# Designing a minibinder against a pentapeptide repeat protein

The target, a pentapeptide repeat-containing protein from Propionibacteriales: MTPVEPPRVSPPQLPPLIALDPGDACDNESFSEALLTWSGEQASLIGADITDSRLARLPSDHLHARRLRLAEVEVTDPSVVTLNAPRSHWRGVVIEGGSIGVLDCSGATWQNVTLQGVRIGYANLREAKLSDVTLTGCRIGTLDLAGATTTRVAVLASLVDDLDARHRTGNHLDLRGLDVVRLNRLEGADSLVGATITDQQARWLGPTLAASLRIGITEEDP

The starting binder, 83 residues long: MRDFSENDEDLYDTFLNILRYHPRFLLDKFRKREEEFKDDPLQQRFIAALDRAARGEVPFDDSNGFSDEEMYRAFLLFLRTLR

A model of the two together, with the target as the first chain:
């Protein structure tokens, strides 16, 4: 058995930034070396490209970001109802602090991504490709990784209420920092295939895994 | 009857996916604001259907009998629960 490898993550090294309010209609636009602050309730970034930048304030309600490309981007203290970014591409991204009601990154590609201290209601990463990803100090209502490919992904000091990772593939999924005592629901035992957990986590998860496999547990002797 | 922008369609698709795969998330959101909506018959029917789906009794699908307009109203209620 090969030891679990940690994610290879590094924060972006940002140049001096120029402050900019991009406005609400930014489809297919490109931004570089910018400090982006949205003042409105919604914005569209469909097909946009943001590099070497900091997103200091997101639209308050909805950020429409299908196919958004982020490269070397820091997102600080977001406060957004929905961040809708299916099939987006994230490389060298850090999100620190804040709250996201719904993060929809279905089918996205993440490489070198860190979420630190973030509260997320619903995180959709179904069918996503994740490599070198760290979730640290996060609280997530529902984390959906069904059908995703994960390589060197770690969850550290984090709370997840419901976890779904059925049909997920890949190796080096490190869940040793997941608080399993507070895990309300695990969708299918195959969610944990290829994951690394501690001995103590395994003892806590035993009944949960048995239930997901329809194994009865009784204190009664035969 | 509904005239969606492409962005609104993306948000509605997100809602439908949550409904399909994780009805408990929606159920929890609606129940936290139950007093706010308690006199709305659509909310009561919707919560009941979510509850059955979250318990694994039946999936949430077209057989629940919600019209397109009722589903759109449920979607708008969901967005309000996120604020």
């Amino acid at each position: 058995m090969t030891p679990v490898e940690p994610p290879r993550v590094s924060p972006p090294q940002l140049p001096p930034l120029i402050a900019l309010d991009p406005g609400d209609a930014c489809d297919n636009e490109s931004f570089s070396e910018a400090l982006l602050t949205w003042s409105g309730e919604q914005a569209s970034l469909i097909g946009a490209d943001i590099t070497d930048s900091r997103l200091a304030r997101l639209p308050s309600d909805h950020l429409h970001a299908r196919r958004l490309r982020l490269a070397e981007v820091e997102v600080t203290d977001p406060s957004v109802v929905t961040l809708n970014a299916p099939r987006s591409h994230w490389r060298g991204v850090v999100i620190e602090g804040g709250s996201i009601g719904v993060l929809d990154c279905s089918g996205a590609t993440w490489q070198n991504v860190t979420l630190q201290g973030v509260r997320i209601g619903y995180a959709n990463l179904r069918e996503a490709k994740l490599s070198d990803v760290t979730l640290t100090g996060c609280r997530i209502g529902t984390l959906d990784l069904a059908g995703a490919t994960t390589t060197r992904v770690a969850v550290l000091a984090s709370l997840v209420d419901d976890l779904d990772a059925r049909h997920r593939t890949g190796n080096h999924l490190d869940l040793r920092g997941l608080d399993v005592v507070r895990l309300n629901r695990l969708e299918g035992a195959d969610s944990l295939v290829g994951a690394t957990i501690t001995d103590q986590q395994a003892r806590w998860l035993g009944p949960t895994l048995a239930a997901s496999l329809r194994i009865g547990i009784t204190e009664e002797d035969p | 009857m509904r005239d969606f922008s492409e962005n609104d369609e993306d948000l509605y698709d997100t809602f439908l996916n949550i409904l399909r795969y994780h009805p408990r998330f929606l159920l929890d959101k609606f129940r936290k604001r139950e007093e706010e909506f308690k006199d709305d018959p659509l909310q009561q029917r919707f919560i009941a259907a979510l509850d059955r789906a979250a318990r694994g009794e039946v999936p949430f699908d077209d057989s629940n009998g919600f019209s397109d307009e009722e589903m759109y109203r449920a979607f708008l209620l969901f967005l309000r629960t996120l604020r």

The site spanned the target's strands and neighboring loops, combining aromatic H62, H64 and Y122, acidic D61, D104, D144 and D164, and basic R66, R126 and R185. The binder met it mainly through helix 1, the following loop, and helices 2 and 4. All structures and outcomes here were computed, and nothing was measured.

## 1. Positions 7 and 21

The first variant changed binder helix 1: N to E at position 7 and Y to W at position 21. N7 had rested against target H64, and Y21 against target R126.

Predicted affinity fell sharply. W21 retained its partner, while E7 hydrogen-bonded to target S44 but lay near target D27. Repulsion between the acids may have contributed.

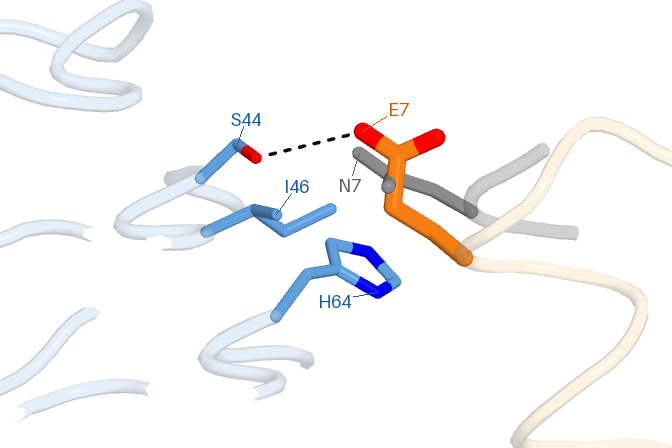
N to E at position 7 beside target S44, I46 and H64, with the old side chain gray, the new one orange and target residues blue. The close-ups each come from a single predicted structure, whose polar contacts are dashed; the text counts only contacts that most of the models share.

## 2. Positions 7 and 16

Next came N to F at position 7, beside target H64, and L to R at position 16, a helix 1 residue with no consistent target contact.

This variant ranked worse than the start. F7 still met H64 and R16 found no partner, so the contacts left the decline unexplained.

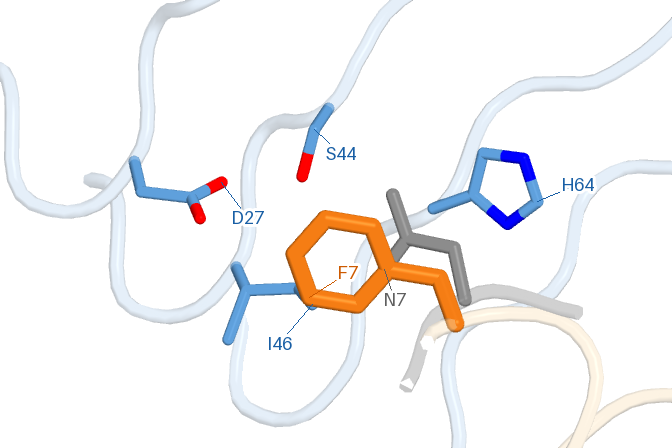
N to F at position 7, with target S44, I46 and H64.

## 3. Positions 18 and 22

The mutations were I to V at position 18 and H to R at position 22. Both original residues touched target Y122, and H22, in the loop, also hydrogen-bonded to target D144 and D164.

The pair was predicted to destabilize the complex greatly. V18 still reached Y122. R22 formed salt bridges with both acids but approached target R126 and R166, whose positive charges may have offset that attraction.

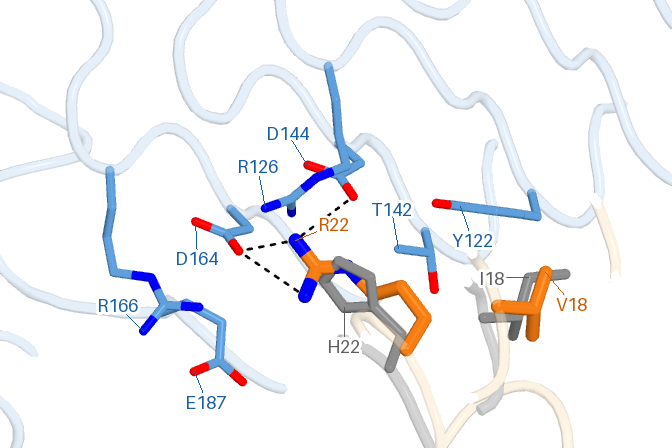
H to R at position 22 and I to V at position 18, with target Y122, R126, D144, D164 and R166.

## 4. Positions 17 and 24

This variant combined N to V at position 17 with R to H at position 24. N17 had no regular partner, while R24, in helix 2, sat near the like-charged target R185.

It ranked better and became the best design so far. H24 hydrogen-bonded to R185 and V17 grazed target Y122, N124 and R126, although binder H22 lost its bond to D164. Replacing repulsion with a hydrogen bond was a plausible cause, but neither mutation was tested alone.

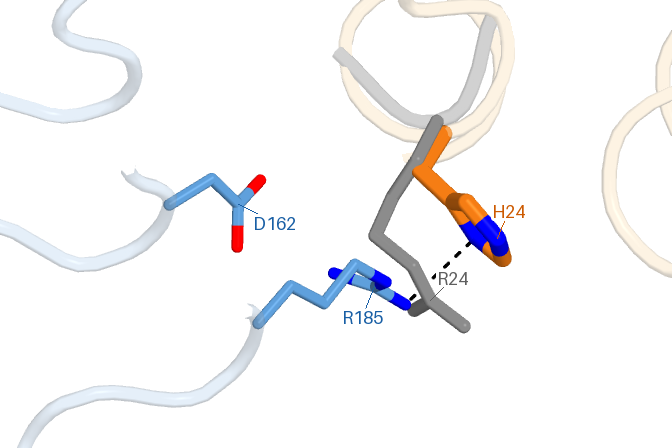
R to H at position 24, with target D162 and R185.

## 5. Positions 7 and 11

Helix 1 received N to H at position 7, next to target H64, and L to I at position 11, where leucine nestled among target H62, H64, T82 and N84.

Predicted affinity hardly moved, and neither mutation was kept. H7 hydrogen-bonded to target S44, but I11 lost T82 and binder T14 lost its bond to N84. Gains and losses may have balanced.

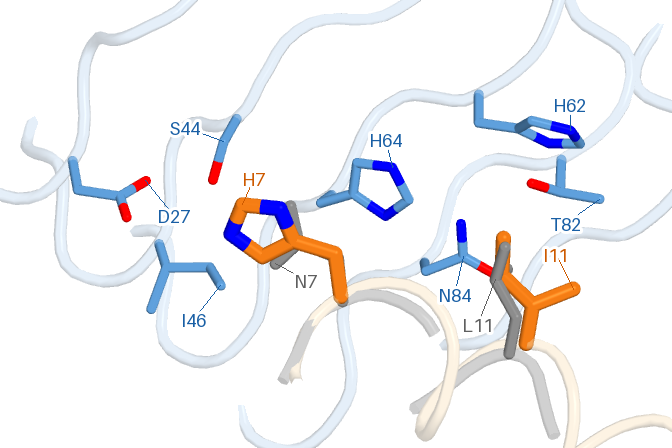
L to I at position 11 and N to H at position 7, with target S44, H62, H64, T82 and N84.

## 6. Positions 7 and 24

Here N to S at position 7 accompanied H to F at position 24. N7 had touched target H64, and H24 had hydrogen-bonded to target R185.

The variant ranked far worse. The binder adopted a different pose, with S7 unpartnered and F24 against target R139, I140 and G141. Phenylalanine cannot make histidine's hydrogen bond, which may have loosened the original arrangement.

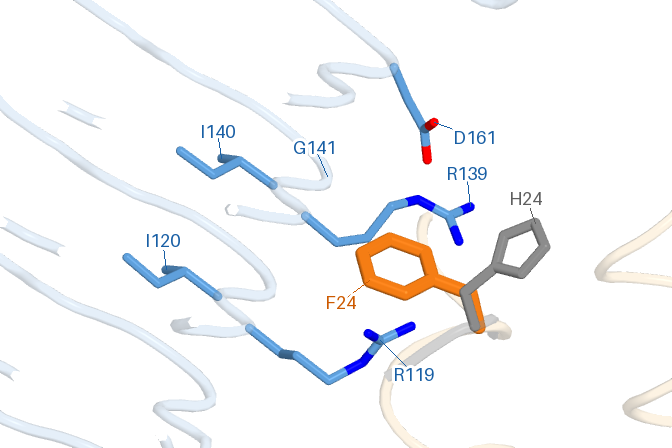
H to F at position 24 near target R139, I140 and G141, with the old binder laid onto the new pose.

## 7. Positions 14 and 79

The mutations were T to S at position 14 and, in helix 4, L to F at position 79. T14 had hydrogen-bonded to target N84 and D104, and L79 had leaned on target H62.

Together they were predicted to boost binding, and both were carried forward. S14 kept the D104 bond, while F79 covered target H62, V81 and T82. Binder F78 now reached target V102, and H22 regained its D164 bond. The larger ring and smaller serine may jointly have let the helices seat more closely.

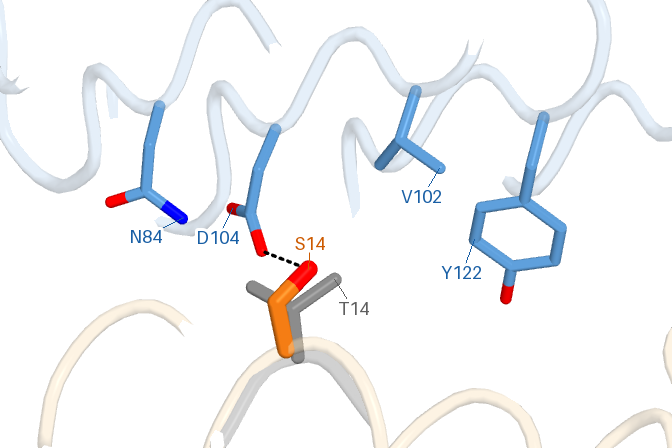
T to S at position 14, with target N84, V102, D104 and Y122.

## 8. Positions 47 and 77

I to V at position 47, in helix 3, was paired with L to A at position 77, in helix 4. Neither original residue consistently touched the target.

The pair was predicted to be very harmful, and the binder could not be placed reliably. Shrinking these hydrophobic side chains may have weakened the binder's own fold.

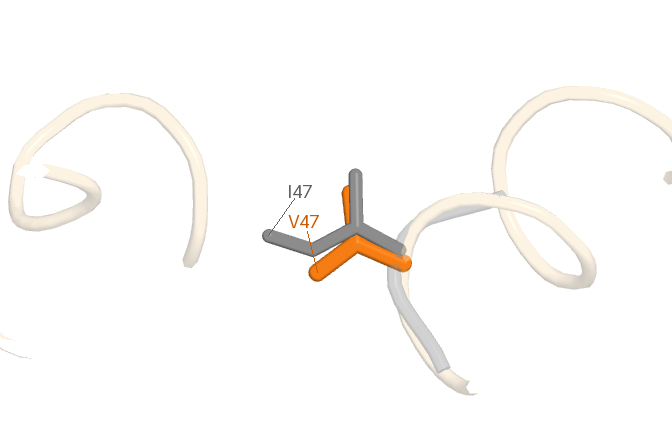
I to V at position 47, laid onto the earlier design's pose, with no target residue close enough to draw.

## 9. Positions 8 and 25

This variant carried D to E at position 8, which had no target partner, and F to W at position 25, where the ring lay against target G121 and Y122.

It ranked about level with the best design so far, which was retained. W25 added target V102 and a hydrogen bond to the G121 backbone, while E8 stayed unengaged. Binder F79 and L82 lost contacts, perhaps canceling the gain.

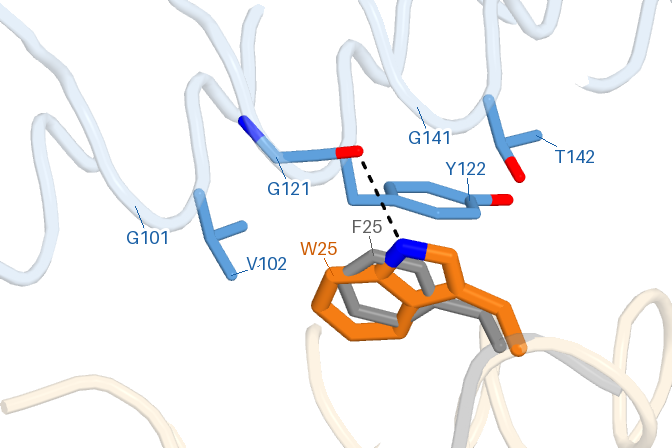
F to W at position 25, with target V102, G121 and Y122.

## 10. Positions 7 and 83

N to F at position 7 returned, now with R to K at position 83. At this stage N7 touched target H64 and hydrogen-bonded to target S44, while the terminal R83 formed a salt bridge with target D61.

The mutations were predicted to be harmless but were not adopted. K83 preserved the bridge, and although F7 lost its partners, binder D8 hydrogen-bonded to H64. This tolerance cast suspicion on R16 in variant 2, though the backgrounds differed.

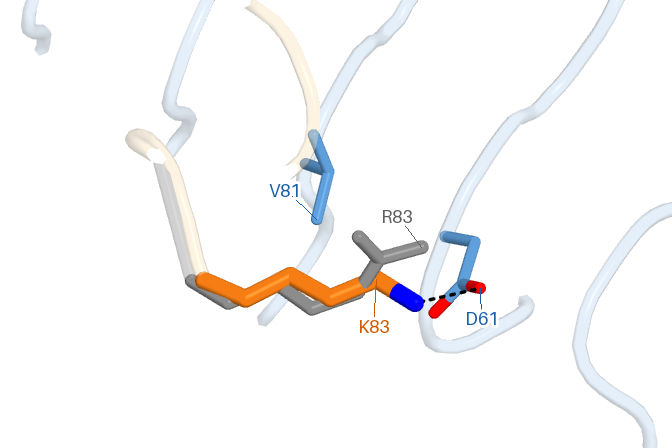
R to K at position 83, with target D61 and V81.

## 11. Positions 17 and 25

The mutations were V to D at position 17 and F to K at position 25. V17 had brushed target Y122, N124 and R126, and F25 had covered target G121 and Y122.

Predicted affinity fell steeply. D17 hydrogen-bonded to N124 but lay near target D104, and K25 only skimmed the surface. Charge repulsion and lost aromatic packing could both have contributed.

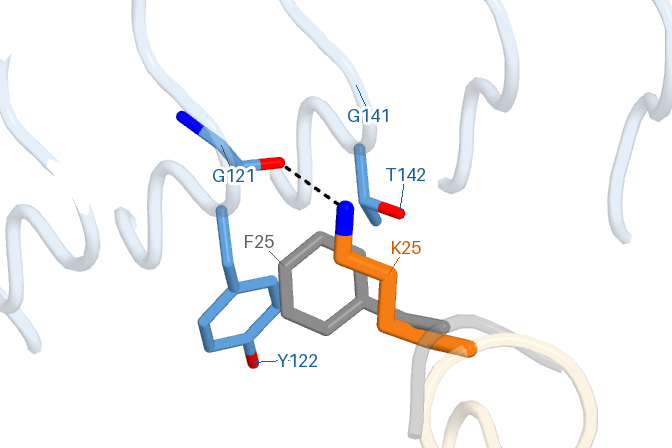
F to K at position 25, with target G121, Y122, G141 and T142.

## 12. Positions 6 and 82

E to L at position 6 came with L to V at position 82. E6 had formed a salt bridge with target R66, and L82 had rested on target V81 and G101.

The variant ranked much worse, with no dependable binding arrangement. Leucine cannot pair with arginine's charge, and valine may have been too short for the hydrophobic patch.

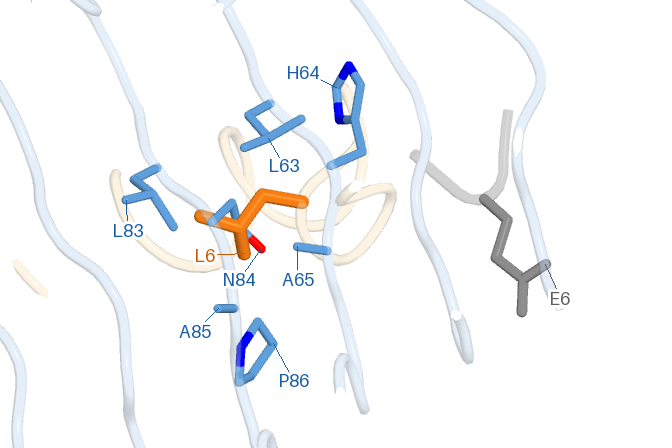
E to L at position 6, laid onto the earlier design's pose, near target H64, A65 and N84.

## 13. Positions 7 and 64

The binder received N to Q at position 7 and N to T at position 64. N7 had engaged target S44 and H64, whereas binder N64, in a loop, had no lasting partner.

These mutations were predicted to diminish binding greatly. The pose shifted, Q7 lacked the S44 bond, and helix 4 lost contacts with target V81 and G101. F7 had gone without that bond harmlessly, so its loss alone seemed an insufficient explanation.

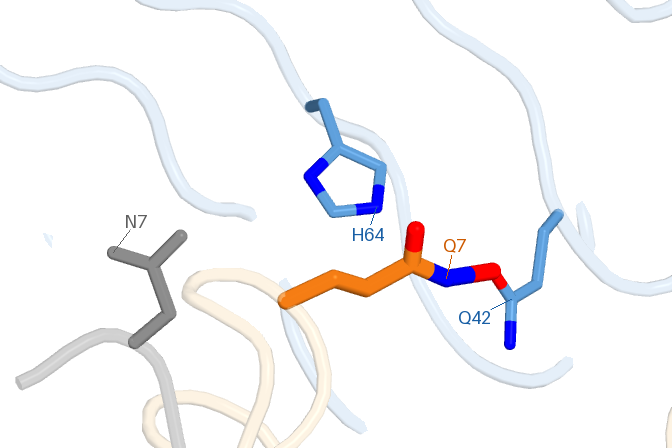
N to Q at position 7 near target Q42 and H64, with the old binder laid onto the new pose.

## 14. Positions 18 and 83

I to T at position 18 was combined with R to M at position 83. I18 had pressed against target Y122, and R83 had paired with target D61.

Predicted affinity dropped heavily, and the binder's placement became uncertain. Threonine offers less hydrophobic surface and methionine has no charge, so either could have been responsible.

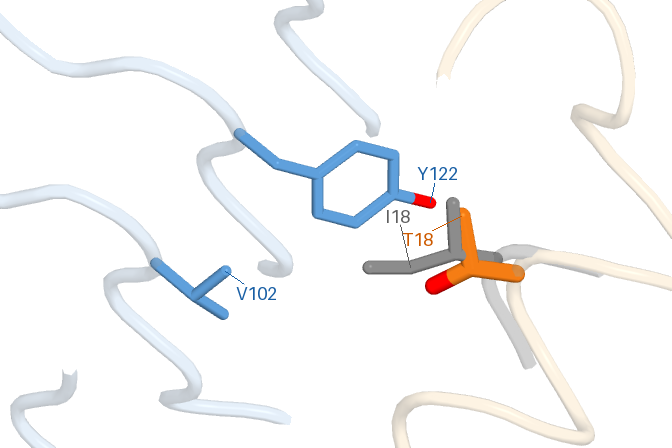
I to T at position 18, laid onto the earlier design's pose, with target V102 and Y122.

## 15. Positions 11 and 21

The mutations were L to K at position 11, amid target H62, H64, T82 and N84, and Y to L at position 21, against target R126.

The complex was predicted to be strongly destabilized, and no trustworthy pose emerged. Lysine may have brought a charge into a snug hollow, while leucine removed a ring suited to lying against arginine.

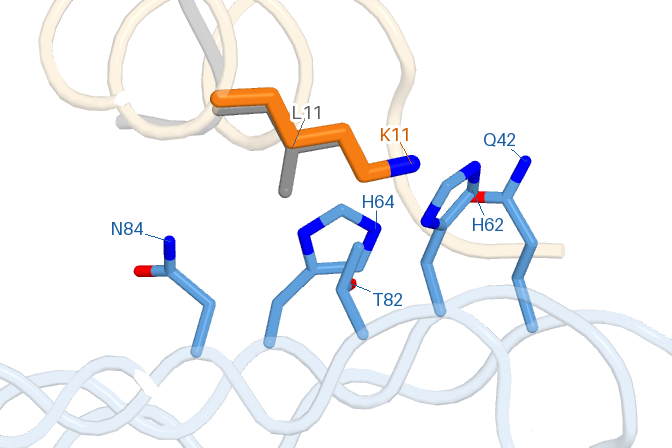
L to K at position 11, laid onto the earlier design's pose, with target H62, H64, T82 and N84.

## 16. Positions 7 and 14

This variant made N to T at position 7 and S to K at position 14. N7 had hydrogen-bonded to target S44, and S14 to target D104.

It ranked far worse and could not be positioned with confidence. Although lysine complements aspartate in charge, it may have been too long for the space serine occupied.

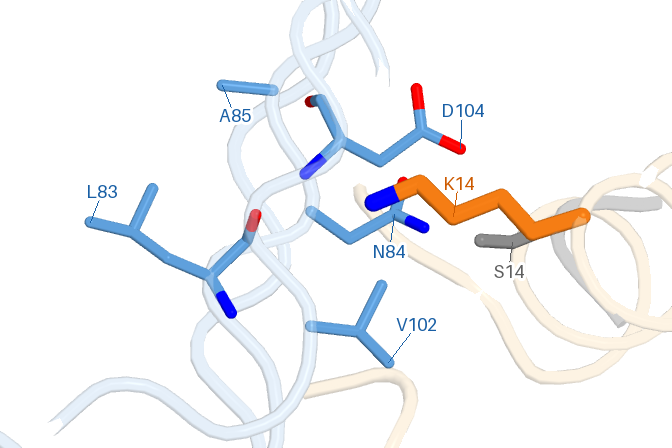
S to K at position 14, laid onto the earlier design's pose, with target N84, V102 and D104.

## 17. Positions 10 and 14

D to E at position 10 accompanied S to T at position 14. D10 had formed a salt bridge with target R66, and S14 a hydrogen bond with target D104.

Both changes were conservative, yet predicted affinity fell drastically and the pose was unresolved. Earlier designs had accommodated T14, so the longer E10 was a suspect, although threonine might have fitted poorly once F79 was present.

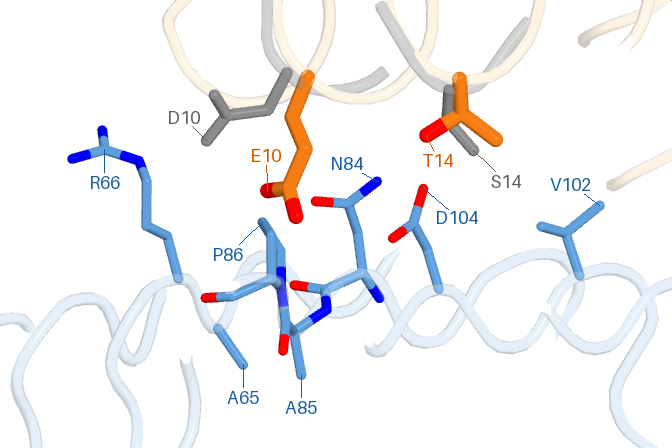
S to T at position 14 and D to E at position 10, laid onto the earlier design's pose, with target R66, N84 and D104.

## The final design and what the target wants

Variant 7 was the best overall, ranking better than the start with a confidently predicted interface. It differed by S14, V17, H24 and F79.

Its sequence: MRDFSENDEDLYDSFLVILRYHPHFLLDKFRKREEEFKDDPLQQRFIAALDRAARGEVPFDDSNGFSDEEMYRAFLLFFRTLR

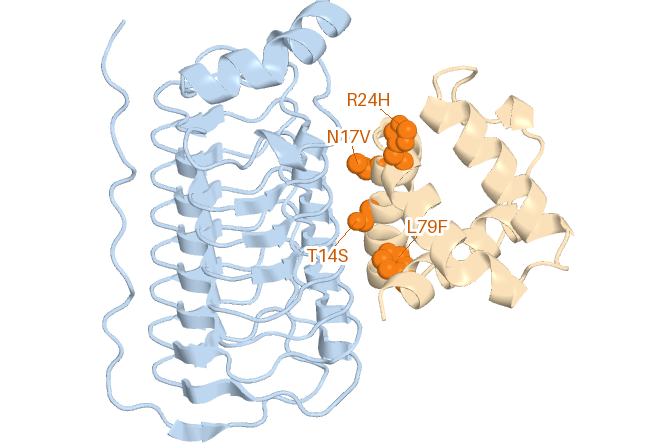
The final complex, with the target pale blue, the binder pale orange and side chains that differ from the start as orange spheres.

Because mutations came in pairs, single-position preferences remained inferences. The predictions favored binder acids E6 and D10 facing target R66, and R or K at position 83 facing target D61. They favored a small hydroxyl at position 14 for target D104, and histidines at positions 22 and 24 for the target's D144/D164 pair and R185, respectively.

For packing, they favored L or I at binder position 11 near target H62 and H64, I18 and an aromatic at position 25 against target Y122, and Y21 against target R126. Binder F78, F79 and L82 covered the target patch around H62, V81 and V102.

The predictions argued against placing like charges together, putting lysine at positions 11, 14 or 25, and trimming hydrophobic residues, even away from the interface.